Tuning an antibody Fv against precorrin-2 dehydrogenase

A tryptophan sits in a loop of precorrin-2 dehydrogenase from Gammaproteobacteria, next to a helix rich in glutamates. This patch is the target site for an antibody Fv made of a heavy chain (HC) and a light chain (LC) variable domain. All structures and outcomes here are computed predictions, and real binding may differ.

The target, possibly one domain of the enzyme: MEYLPIFAEVKDRPVLVIGGGEIAARKITFLLRAEAKVHIVAETLMPELAEKVEREEIQWRATVFEEQQLDDVFLVIAATEDDELNQRVYVAAKRALSAGQRRG

The starting Fv: VH: EVQLVQSGAEVKKPGSSVKVSCKASGGNSSIYDLSWVRQAPGQGLEWMGGIFNTRGTANYAQKFQGRVTITADESTSTAYMELSSLRSEDTAVYYCARIQITESGDPSWGQGTLVTVSS VL: NFMLTQPHSVSESPGKTVTISCTRSSGKKIRVLVYWYQQRPGSAPTTVIYRAKYRPSGVPDRFSGSIDSSSNSASLTISGLKTEDEADYYCQSFDLVEMIAVFGGGTKLTVL

Computed backbone of the complex, before any changes:
């Protein structure tokens, strides 16, 4: 059981998390343990995430997801309960990969 | 390069209402992160409220709750602040300002709108 | 909820350094959502520091901001003072959990 490659891939790299609720909080906890540079896009943040923004543990990039936000991130994670938004993020990430943009 | 342009000065009677507009223009026409701040003559800056998300939900300072309504029209990139039941102590310059709570955007201030309340 | 306390006035000579404090009253610790505004007489405010330490485009690097958690305060430091720095300075904190903002009372900076 070897998980080292996945940690090495995100350490010190920008990771964009779409969502501000409990799903996003779980992903961000894991990403912070892996020492990723976490940026979040969400209209609202649950209190735990708001505290992390206020302490500079994560960076609040924007309130609305836009495809050009993928231009400078290593990985994007769709972490919302909105299946339509999650699908838009997925499609945008696949498109960025096909265009030769660096992804995780 | 972002500009916040406010409506002109107004003279109002006690008991009436005023509605001030703030149009965002230039490269960043977003109306999110916009706050309304007032300054009475010789006094400091006082936060009244603001809109901080794309759904246009406003938050208000307790002092103004019930008298102020902050709205936004994304199609025209314009935010509005309406203050009702005006009193003489509401005489002030009213500013819109982009606070910039996220990484994206530029902090900026409107030029201010003088509202004078006199009988 | 909380108050931000600033000195009423500060003064210093051209070329020197001044620091203006902004102390949060009891309750929650001061965090990085702190802003500094400069207001010259008869003019609208302008932002000189946002999110505790960042300068908007066009603000000289002699303006800097910091947070001191032990004293529950933020500071604006202006080095190499110039006469055009004479203005009122306001700190403002934004509480992201409560979705409220609070302004300090302002500090009059005189450059002698």
């Amino acid at each position: 059981m070897e998980y080292l490659p996945i940690f090495a891939e995100v350490k010190d790299r920008p990771v964009l998390v779409i969502g501000g609720g409990e799903i996003a909080a779980r992903k961000i906890t894991f990403l912070l343990r892996a020492e990723a540079k976490v940026h979040i896009v969400a209209e609202t943040l649950m209190p735990e995430l708001a505290e992390k923004v206020e302490r500079e543990e994560i960076q609040w990039r924007a309130t609305v997801f836009e495809e050009q936000q993928l231009d400078d991130v290593f990985l994007v994670i769709a972490a919302t309960e909105d299946d339509e938004l999650n699908q838009r993020v997925y499609v945008a990430a696949k498109r960025a990969l096909s265009a030769g943009q660096r992804r995780g | 390069e972002v500009q916040l342009v406010q409506s002109g000065a107004e003279v109002k009677k006690p008991g009436s209402s005023v509605k001030v507009s703030c149009k965002a223009s230039g490269g960043n026409s977003s109306i999110y992160d916009l706050s309304w701040v007032r300054q009475a003559p010789g006094q400091g800056l006082e936060w009244m409220g603001g809109i901080f998300n794309t759904r246009g939900t406003a938050n208000y300072a307790q002092k103004f709750q019930g008298r102020v309504t902050i709205t936004a029209d994304e199609s025209t990139s314009t935010a509005y602040m309406e203050l009702s039941s005006l009193r003489s102590e509401d005489t002030a310059v009213y500013y819109c300002a982009r606070i910039q709570i996220t990484e994206s955007g530029d902090p900026s201030w409107g030029q201010g709108t003088l509202v004078t309340v006199s009988s | 909820n909380f108050m931000l306390t600033q000195p009423h006035s500060v003064s210093e000579s051209p070329g020197k350094t001044v620091t203006i404090s902004c102390t949060r009253s009891s309750g929650k610790k001061i965090r990085v959502l702190v802003y500094w505004y400069q207001q010259r007489p008869g003019s609208a405010p302008t932002t000189v520091i946002y999110r505790a330490k960042y300068r908007p485009s066009g603000v000289p690097d002699r303006f800097s901001g910091s947070i001191d958690s032990s004293s529950n305060s933020a500071s604006l430091t202006i080095s190499g003072l110039k006469t055009e720095d004479e203005a009122d300075y306001y700190c403002q904190s934004f509480d992201l959990v409560e979705m409220i903002a609070v302004f300090g009372g302002g500090t009059k900076l005189t450059v002698l």

Numbering runs sequentially along each chain, not by an antibody scheme. Binder residues are marked HC or LC, and unmarked residues are the target's. In each round a script mutates the template, the best design so far. Mutations arrive in groups, so explanations are inferences.

Round 1 changes HC threonine 54 to valine, LC arginine 51 to glutamine and LC lysine 53 to arginine. The threonine hydrogen-bonds to the target's Glu43, the arginine hydrogen-bonds to Gln59, and the lysine forms a salt bridge with Glu56. Predicted binding is much weaker, and the starting design stays. No reliable pose emerges, but valine lacks threonine's hydroxyl, which may contribute.

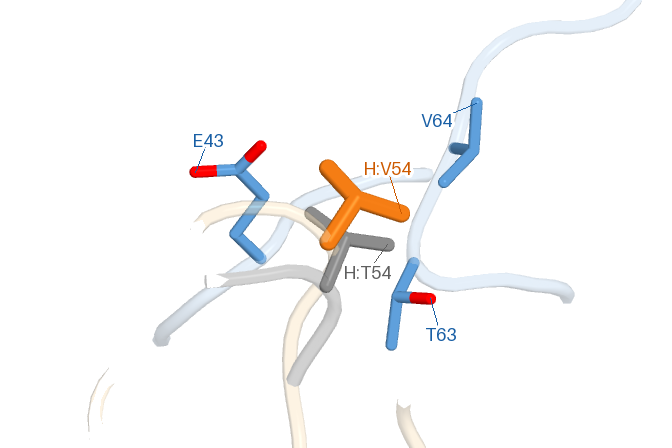
HC threonine 54 to valine near Glu43, Thr63 and Val64, with the old side chain gray, the new one orange and target residues blue. Dashes in these pictures mark polar contacts in a single prediction; the text follows the consensus of the predictions, so the two can differ.

Round 2 takes HC threonine 102 to valine, LC valine 32 to isoleucine and LC leucine 96 to phenylalanine. The threonine, in CDR-H3, rests on Trp60 and Ala62; the valine, in CDR-L1, on Glu54 and Glu56; and the leucine, in CDR-L3, on Val53, Glu54 and Trp60. The variant underperforms badly in silico. Its placement is uncertain, though a rigid phenyl ring might crowd the space that leucine fills.

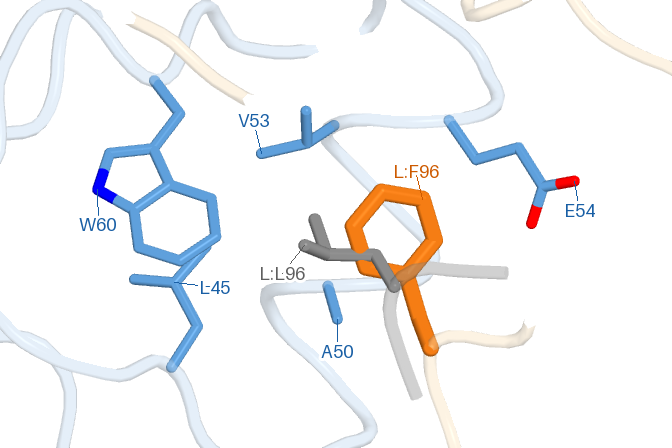
LC leucine 96 to phenylalanine among Ala50, Val53, Glu54 and Trp60.

Round 3 combines HC threonine 54 to lysine, HC threonine 102 to glutamate and LC arginine 31 to aspartate. The threonines meet Glu43 and Trp60 respectively, while the arginine lies against Glu54 and the like-charged Arg55. This set comes out behind in the prediction. Without a dependable pose the cause is unclear, but a carboxylate beside Trp60 could cost more than any new charge pairing returns.

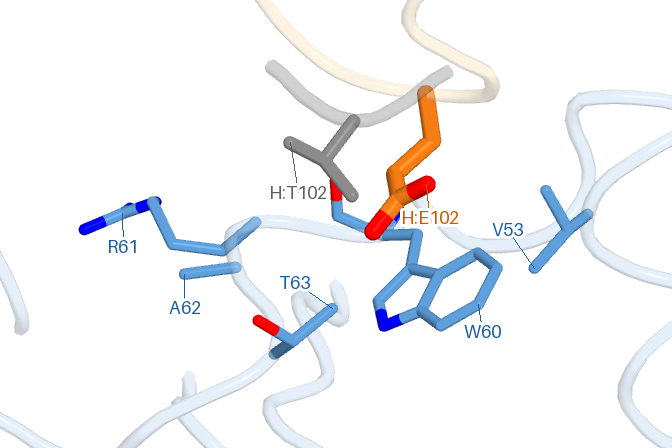
HC threonine 102 to glutamate, overlaid on the template's pose, near Trp60, Arg61 and Ala62.

Round 4 changes LC isoleucine 100 to leucine and LC alanine 101 to serine, CDR-L3 positions with no lasting target contact. The pair is expected to enhance affinity, and the variant becomes the template. Neither new residue engages the target, and LC Arg51 loses its hydrogen bond to Gln59. The contacts do not explain the gain; an effect on loop shape is possible.

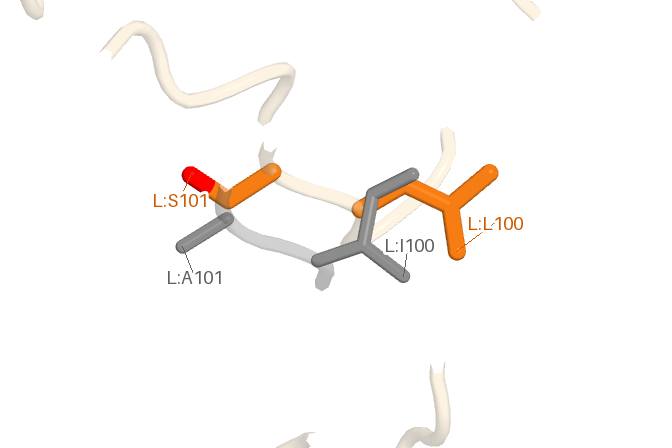
LC isoleucine 100 to leucine and LC alanine 101 to serine, with no target residue near enough to draw.

Round 5 brings HC tyrosine 32 to arginine, HC threonine 102 to proline and LC valine 32 to phenylalanine. The tyrosine has no regular partner, the threonine sits on Trp60 and Ala62, and the valine contacts Glu54 and Glu56, sharing a backbone hydrogen bond with the former. Predicted affinity falls sharply, and no trustworthy complex forms. Proline may distort CDR-H3, or phenylalanine may be too large so near the target's backbone.

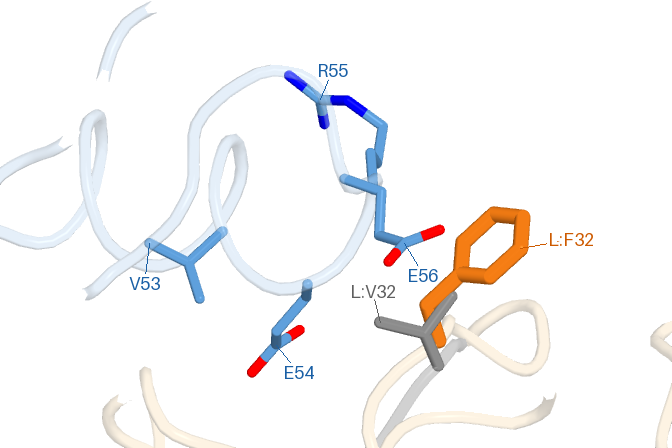
LC valine 32 to phenylalanine beside Glu54, Arg55 and Glu56.

Round 6 tries HC threonine 102 to tyrosine, LC tyrosine 54 to arginine and LC leucine 96 to phenylalanine. The threonine and leucine both lean on Trp60, while the original tyrosine only grazes Glu56. The design comes out far behind in the prediction. The pose is unresolved, but added aromatic rings plausibly overfill the space around Trp60.

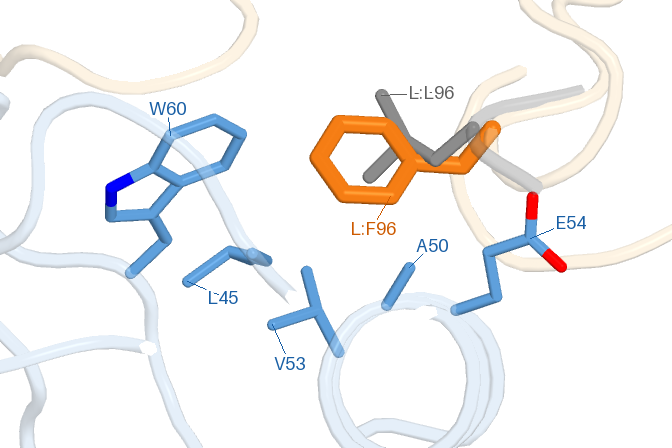
LC leucine 96 to phenylalanine, overlaid on the template's pose, near Ala50, Val53 and Trp60.

Round 7 changes LC arginine 51 to asparagine, LC tyrosine 54 to arginine and LC leucine 96 to lysine. The first two brush Gln59 and Glu56 respectively, and the leucine nestles among Ala50, Val53, Glu54 and Trp60. These mutations are expected to reduce affinity greatly. No convincing pose results; lysine may pay heavily for shedding water in a largely nonpolar niche.

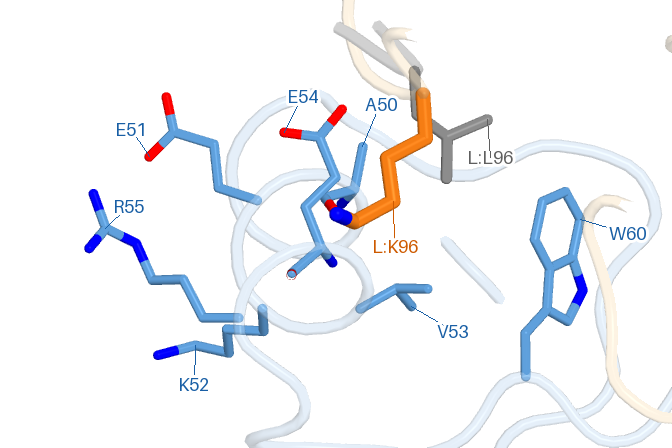
LC leucine 96 to lysine, overlaid on the template's pose, near Ala50, Val53, Glu54 and Trp60.

Round 8 pairs HC threonine 102 to proline with LC arginine 31 to glycine. The threonine covers Trp60 and Ala62, and the arginine covers Glu54 and Arg55. Modelled binding is far weaker. Proline merely skims Arg61, glycine hardly reaches Glu54, and HC Ser104 loses its backbone bond to Arg61. New HC contacts with Thr63 and Val64 suggest that the Fv has shifted, apparently without making up the loss.

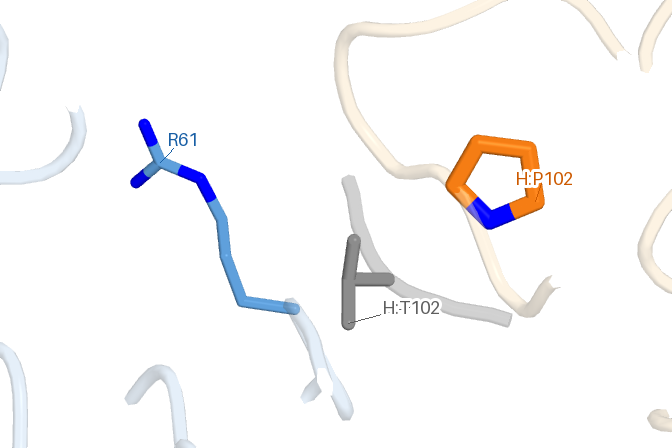
HC threonine 102 to proline near Arg61, with the template overlaid on the new pose.

Round 9 introduces HC isoleucine 31 to leucine, HC tyrosine 32 to phenylalanine and LC valine 32 to isoleucine. Neither CDR-H1 residue touches the target consistently, while the valine lies against Glu54 and Glu56. The variant outperforms the template in silico and replaces it. HC Phe32 now packs against Trp60 and Thr63, and LC Ile32 keeps the valine's contacts. Dropping the hydroxyl may let the ring settle beside the tryptophan, though its share of the gain is not isolated. LC Ile32 also appeared in round 2, a reminder that a losing group can contain an acceptable mutation.

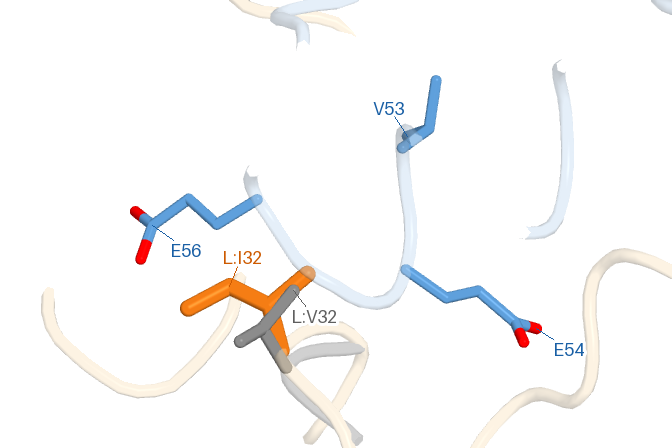
LC valine 32 to isoleucine beside Val53, Glu54 and Glu56.

Round 10 takes HC arginine 55 to leucine, LC isoleucine 32 to valine and LC leucine 96 to isoleucine. The arginine grazes Glu43, the isoleucine meets Glu54 and Glu56, and the leucine occupies its niche by Trp60. Predicted binding is much weaker. HC Leu55 has no stable contact, yet both LC positions keep their partners. The contacts explain little, though finer shape matching may matter.

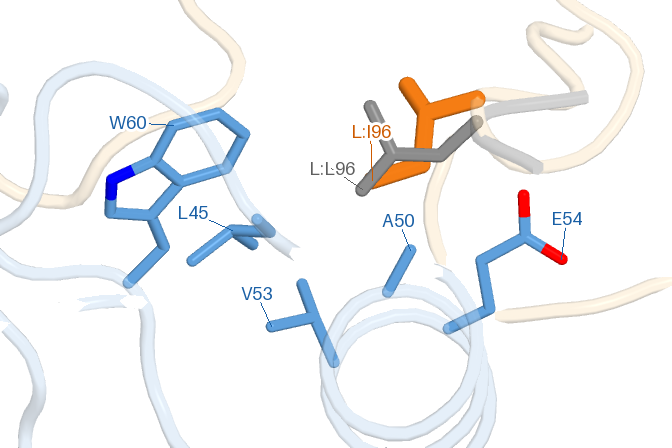
LC leucine 96 to isoleucine among Ala50, Val53, Glu54 and Trp60.

Round 11 changes HC threonine 54 to arginine, HC glutamate 103 to aspartate and LC arginine 31 to aspartate. The threonine bonds to Glu43, and the arginine touches Glu54 and Arg55. The glutamate hydrogen-bonds to His39, forms a salt bridge with Arg61, and pairs its backbone with Trp60 and Arg61. In silico, the variant underperforms severely and cannot be placed reliably. Aspartate keeps glutamate's charge but may be too short to reach the same partners.

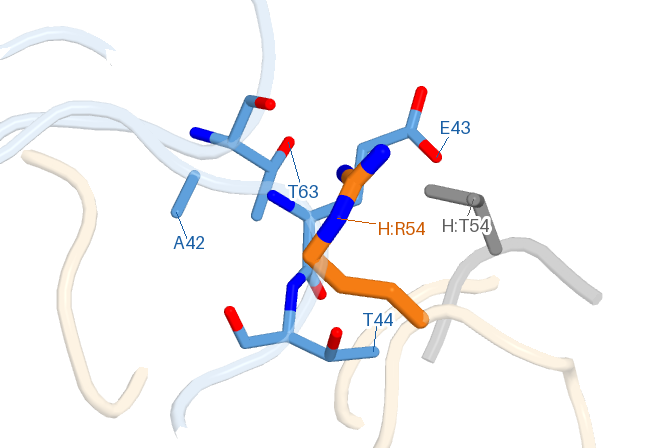
HC threonine 54 to arginine, overlaid on the template's pose, near Glu43, Thr44 and Thr63.

Round 12 alters CDR-L2 with LC arginine 51 to serine and LC lysine 53 to tyrosine. The arginine lightly contacts Gln59, and the lysine pairs with Glu56. The prediction puts this variant far behind. Serine makes no lasting contact, and tyrosine only brushes Glu56. The lost salt bridge is a likely cause, along with less positive charge facing an acidic surface.

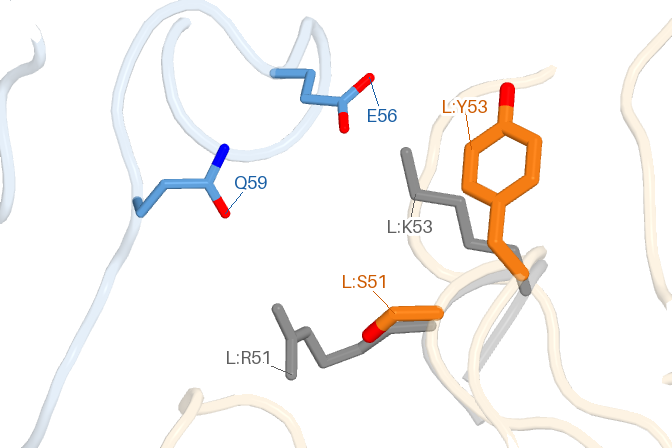
LC lysine 53 to tyrosine and LC arginine 51 to serine near Glu56 and Gln59.

Round 13 combines HC threonine 54 to lysine, LC aspartate 95 to asparagine and LC leucine 96 to histidine. The threonine bonds to Glu43, the aspartate sits near the similarly negative Glu54, and the leucine lies between the helix and Trp60. Affinity is expected to drop steeply. There is no credible pose to inspect, but polar histidine in the leucine's niche could outweigh any relief of repulsion.

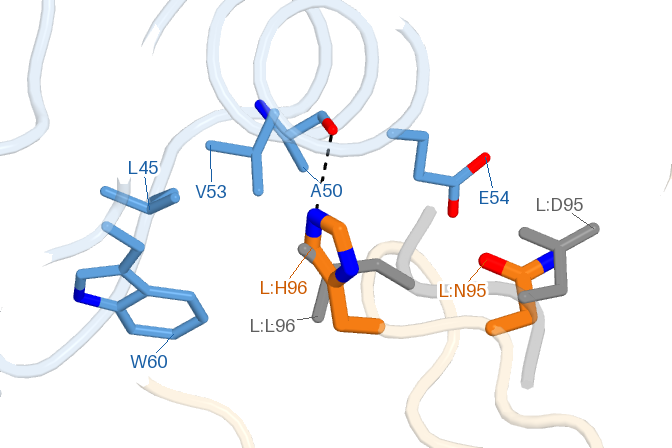
LC leucine 96 to histidine and LC aspartate 95 to asparagine near Val53, Glu54 and Trp60.

Round 14 tries HC asparagine 53 to serine, LC phenylalanine 94 to leucine and LC aspartate 95 to glycine. The asparagine skims Glu43 and Thr44, and both LC residues neighbor Glu54. The design underperforms by a wide margin in silico. The replacements make only glancing contacts, and LC Glu98 now lies near Glu54. One repulsion may have replaced another, and glycine may loosen the loop.

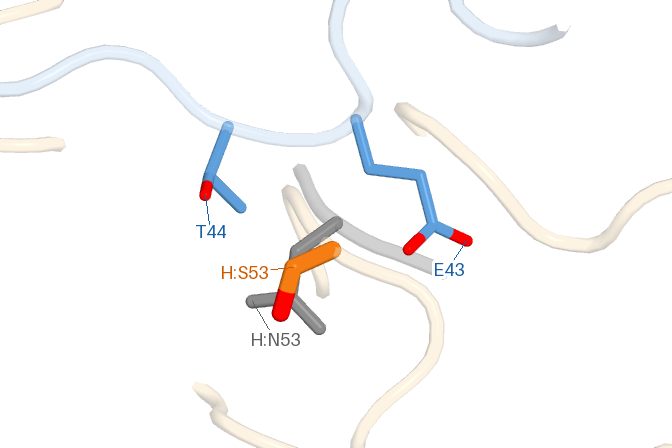
HC asparagine 53 to serine beside Glu43 and Thr44.

Round 15 changes HC asparagine 53 to glutamine, LC arginine 31 to lysine and LC tyrosine 54 to isoleucine. The asparagine grazes Glu43 and Thr44, the arginine rests on Glu54 and Arg55, and the tyrosine just reaches Glu56. Predicted binding is weaker. Glutamine nonetheless packs against Thr44 and lysine gains a salt bridge to Glu54, while isoleucine loses touch. The contacts do not account for the decline, and a new salt bridge evidently guarantees nothing.

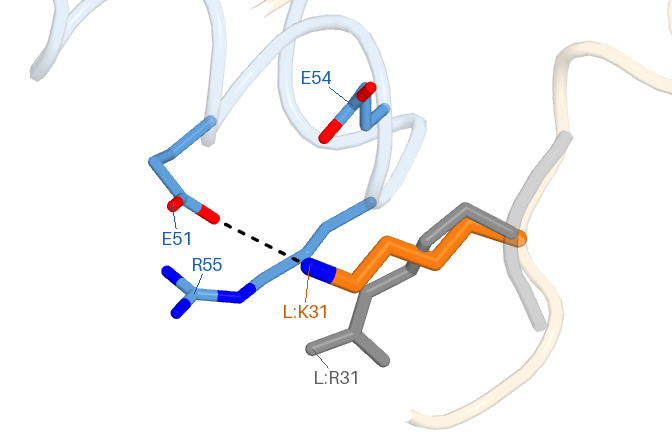
LC arginine 31 to lysine near Glu51, Glu54 and Arg55.

Round 16 brings LC aspartate 95 to lysine, LC glutamate 98 to threonine and LC methionine 99 to lysine. The aspartate faces the like charge of Glu54, and the others have no regular target partner. The variant comes out ahead in the prediction and becomes the template. LC Lys95 forms a salt bridge with Glu54, and the backbone of LC Val97 gains a hydrogen bond to that same glutamate. Turning repulsion into attraction is the likely reason, though the other mutations, still out of contact, also make CDR-L3 more positive.

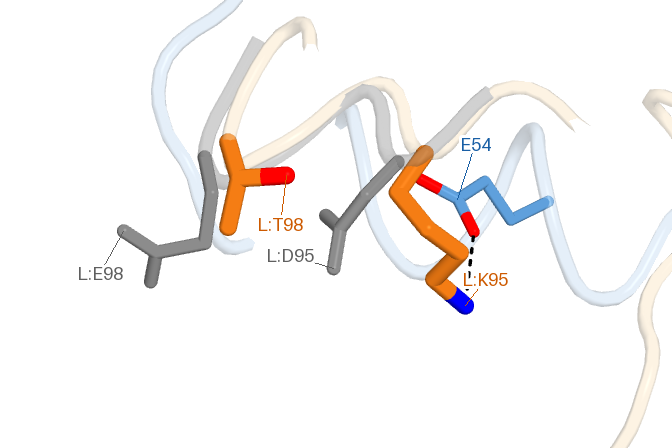
LC aspartate 95 to lysine and LC glutamate 98 to threonine, shown with Glu54.

Round 17 takes HC phenylalanine 32 to glutamine, HC glutamate 103 to tyrosine and LC isoleucine 32 to asparagine. The ring lies on Trp60 and Thr63, the glutamate holds His39 and Arg61, and the isoleucine meets Glu54 and Glu56. The mutations are expected to reduce affinity substantially. Glutamine hydrogen-bonds to Thr63 but leaves Trp60, tyrosine gives up His39 and Arg61, and asparagine adds a bond to Glu56. At Glu43, an HC Arg55 salt bridge replaces the HC Thr54 contacts. The new polar links seemingly cannot repay the central losses.

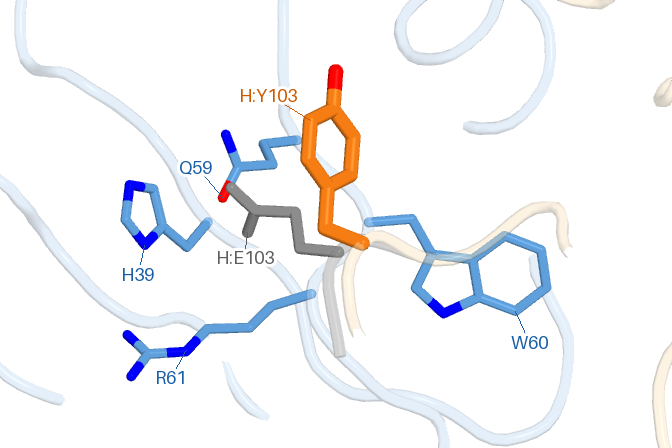
HC glutamate 103 to tyrosine near His39, Gln59, Trp60 and Arg61.

Round 18 changes HC phenylalanine 32 to tyrosine, HC threonine 102 to proline and LC isoleucine 32 to valine. Both HC residues press on Trp60, and the isoleucine on Glu54 and Glu56. Predicted binding is far weaker. Proline and valine retain their predecessors' partners, but tyrosine touches only Thr63, and HC Glu103 lets go of His39 and Gln59. The hydroxyl may keep the ring off Trp60, while proline may displace the neighboring glutamate.

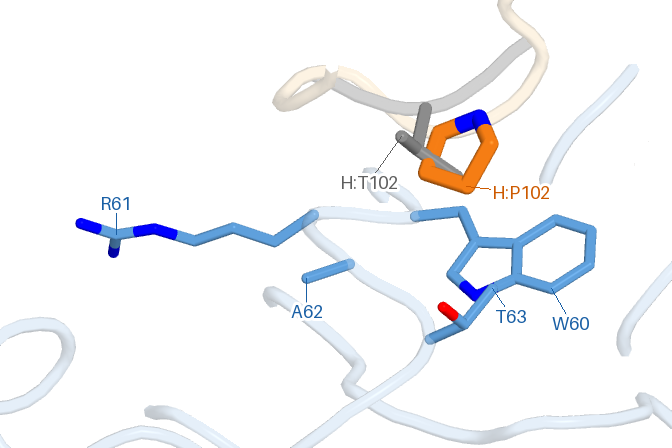
HC threonine 102 to proline near Trp60, Arg61, Ala62 and Thr63.

The best design is the template from round 16, which also carries the mutations of rounds 4 and 9. Its predicted binding is much stronger than the starting Fv's, with moderate confidence in the modelled interface.

Its sequence: VH: EVQLVQSGAEVKKPGSSVKVSCKASGGNSSLFDLSWVRQAPGQGLEWMGGIFNTRGTANYAQKFQGRVTITADESTSTAYMELSSLRSEDTAVYYCARIQITESGDPSWGQGTLVTVSS VL: NFMLTQPHSVSESPGKTVTISCTRSSGKKIRILVYWYQQRPGSAPTTVIYRAKYRPSGVPDRFSGSIDSSSNSASLTISGLKTEDEADYYCQSFKLVTKLSVFGGGTKLTVL

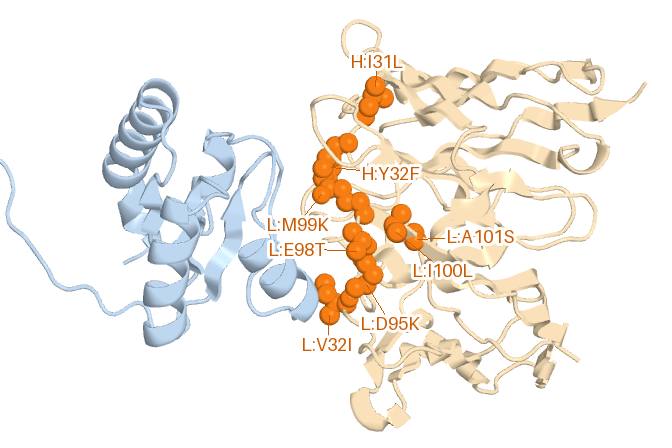
The whole final complex, with the target pale blue, the binder pale orange and side chains that differ from the start as orange spheres.

The predictions favor a binder that surrounds Trp60 with closely fitted, uncharged side chains: HC Phe32, HC Ile101, HC Thr102 and LC Leu96. Beside them, they favor a glutamate at HC 103 to reach His39 and Arg61, a CDR-H3 backbone paired with the target's loop, and the small hydroxyl side chain of HC Thr54 at Glu43. Along the acidic stretch they favor LC Lys95 opposite Glu54 and LC Lys53 opposite Glu56, with LC Arg31 and LC Ile32 supplying packing.

The predictions disfavor groups of mutations that put proline, bulk or charge at HC 102, replace LC Leu96 even conservatively, shorten or neutralize HC Glu103, or strip positive charge from CDR-L2. No mutation is tested alone, so the advice is firmest where the pattern recurs: keep the fit around Trp60, especially HC Thr102 and LC Leu96.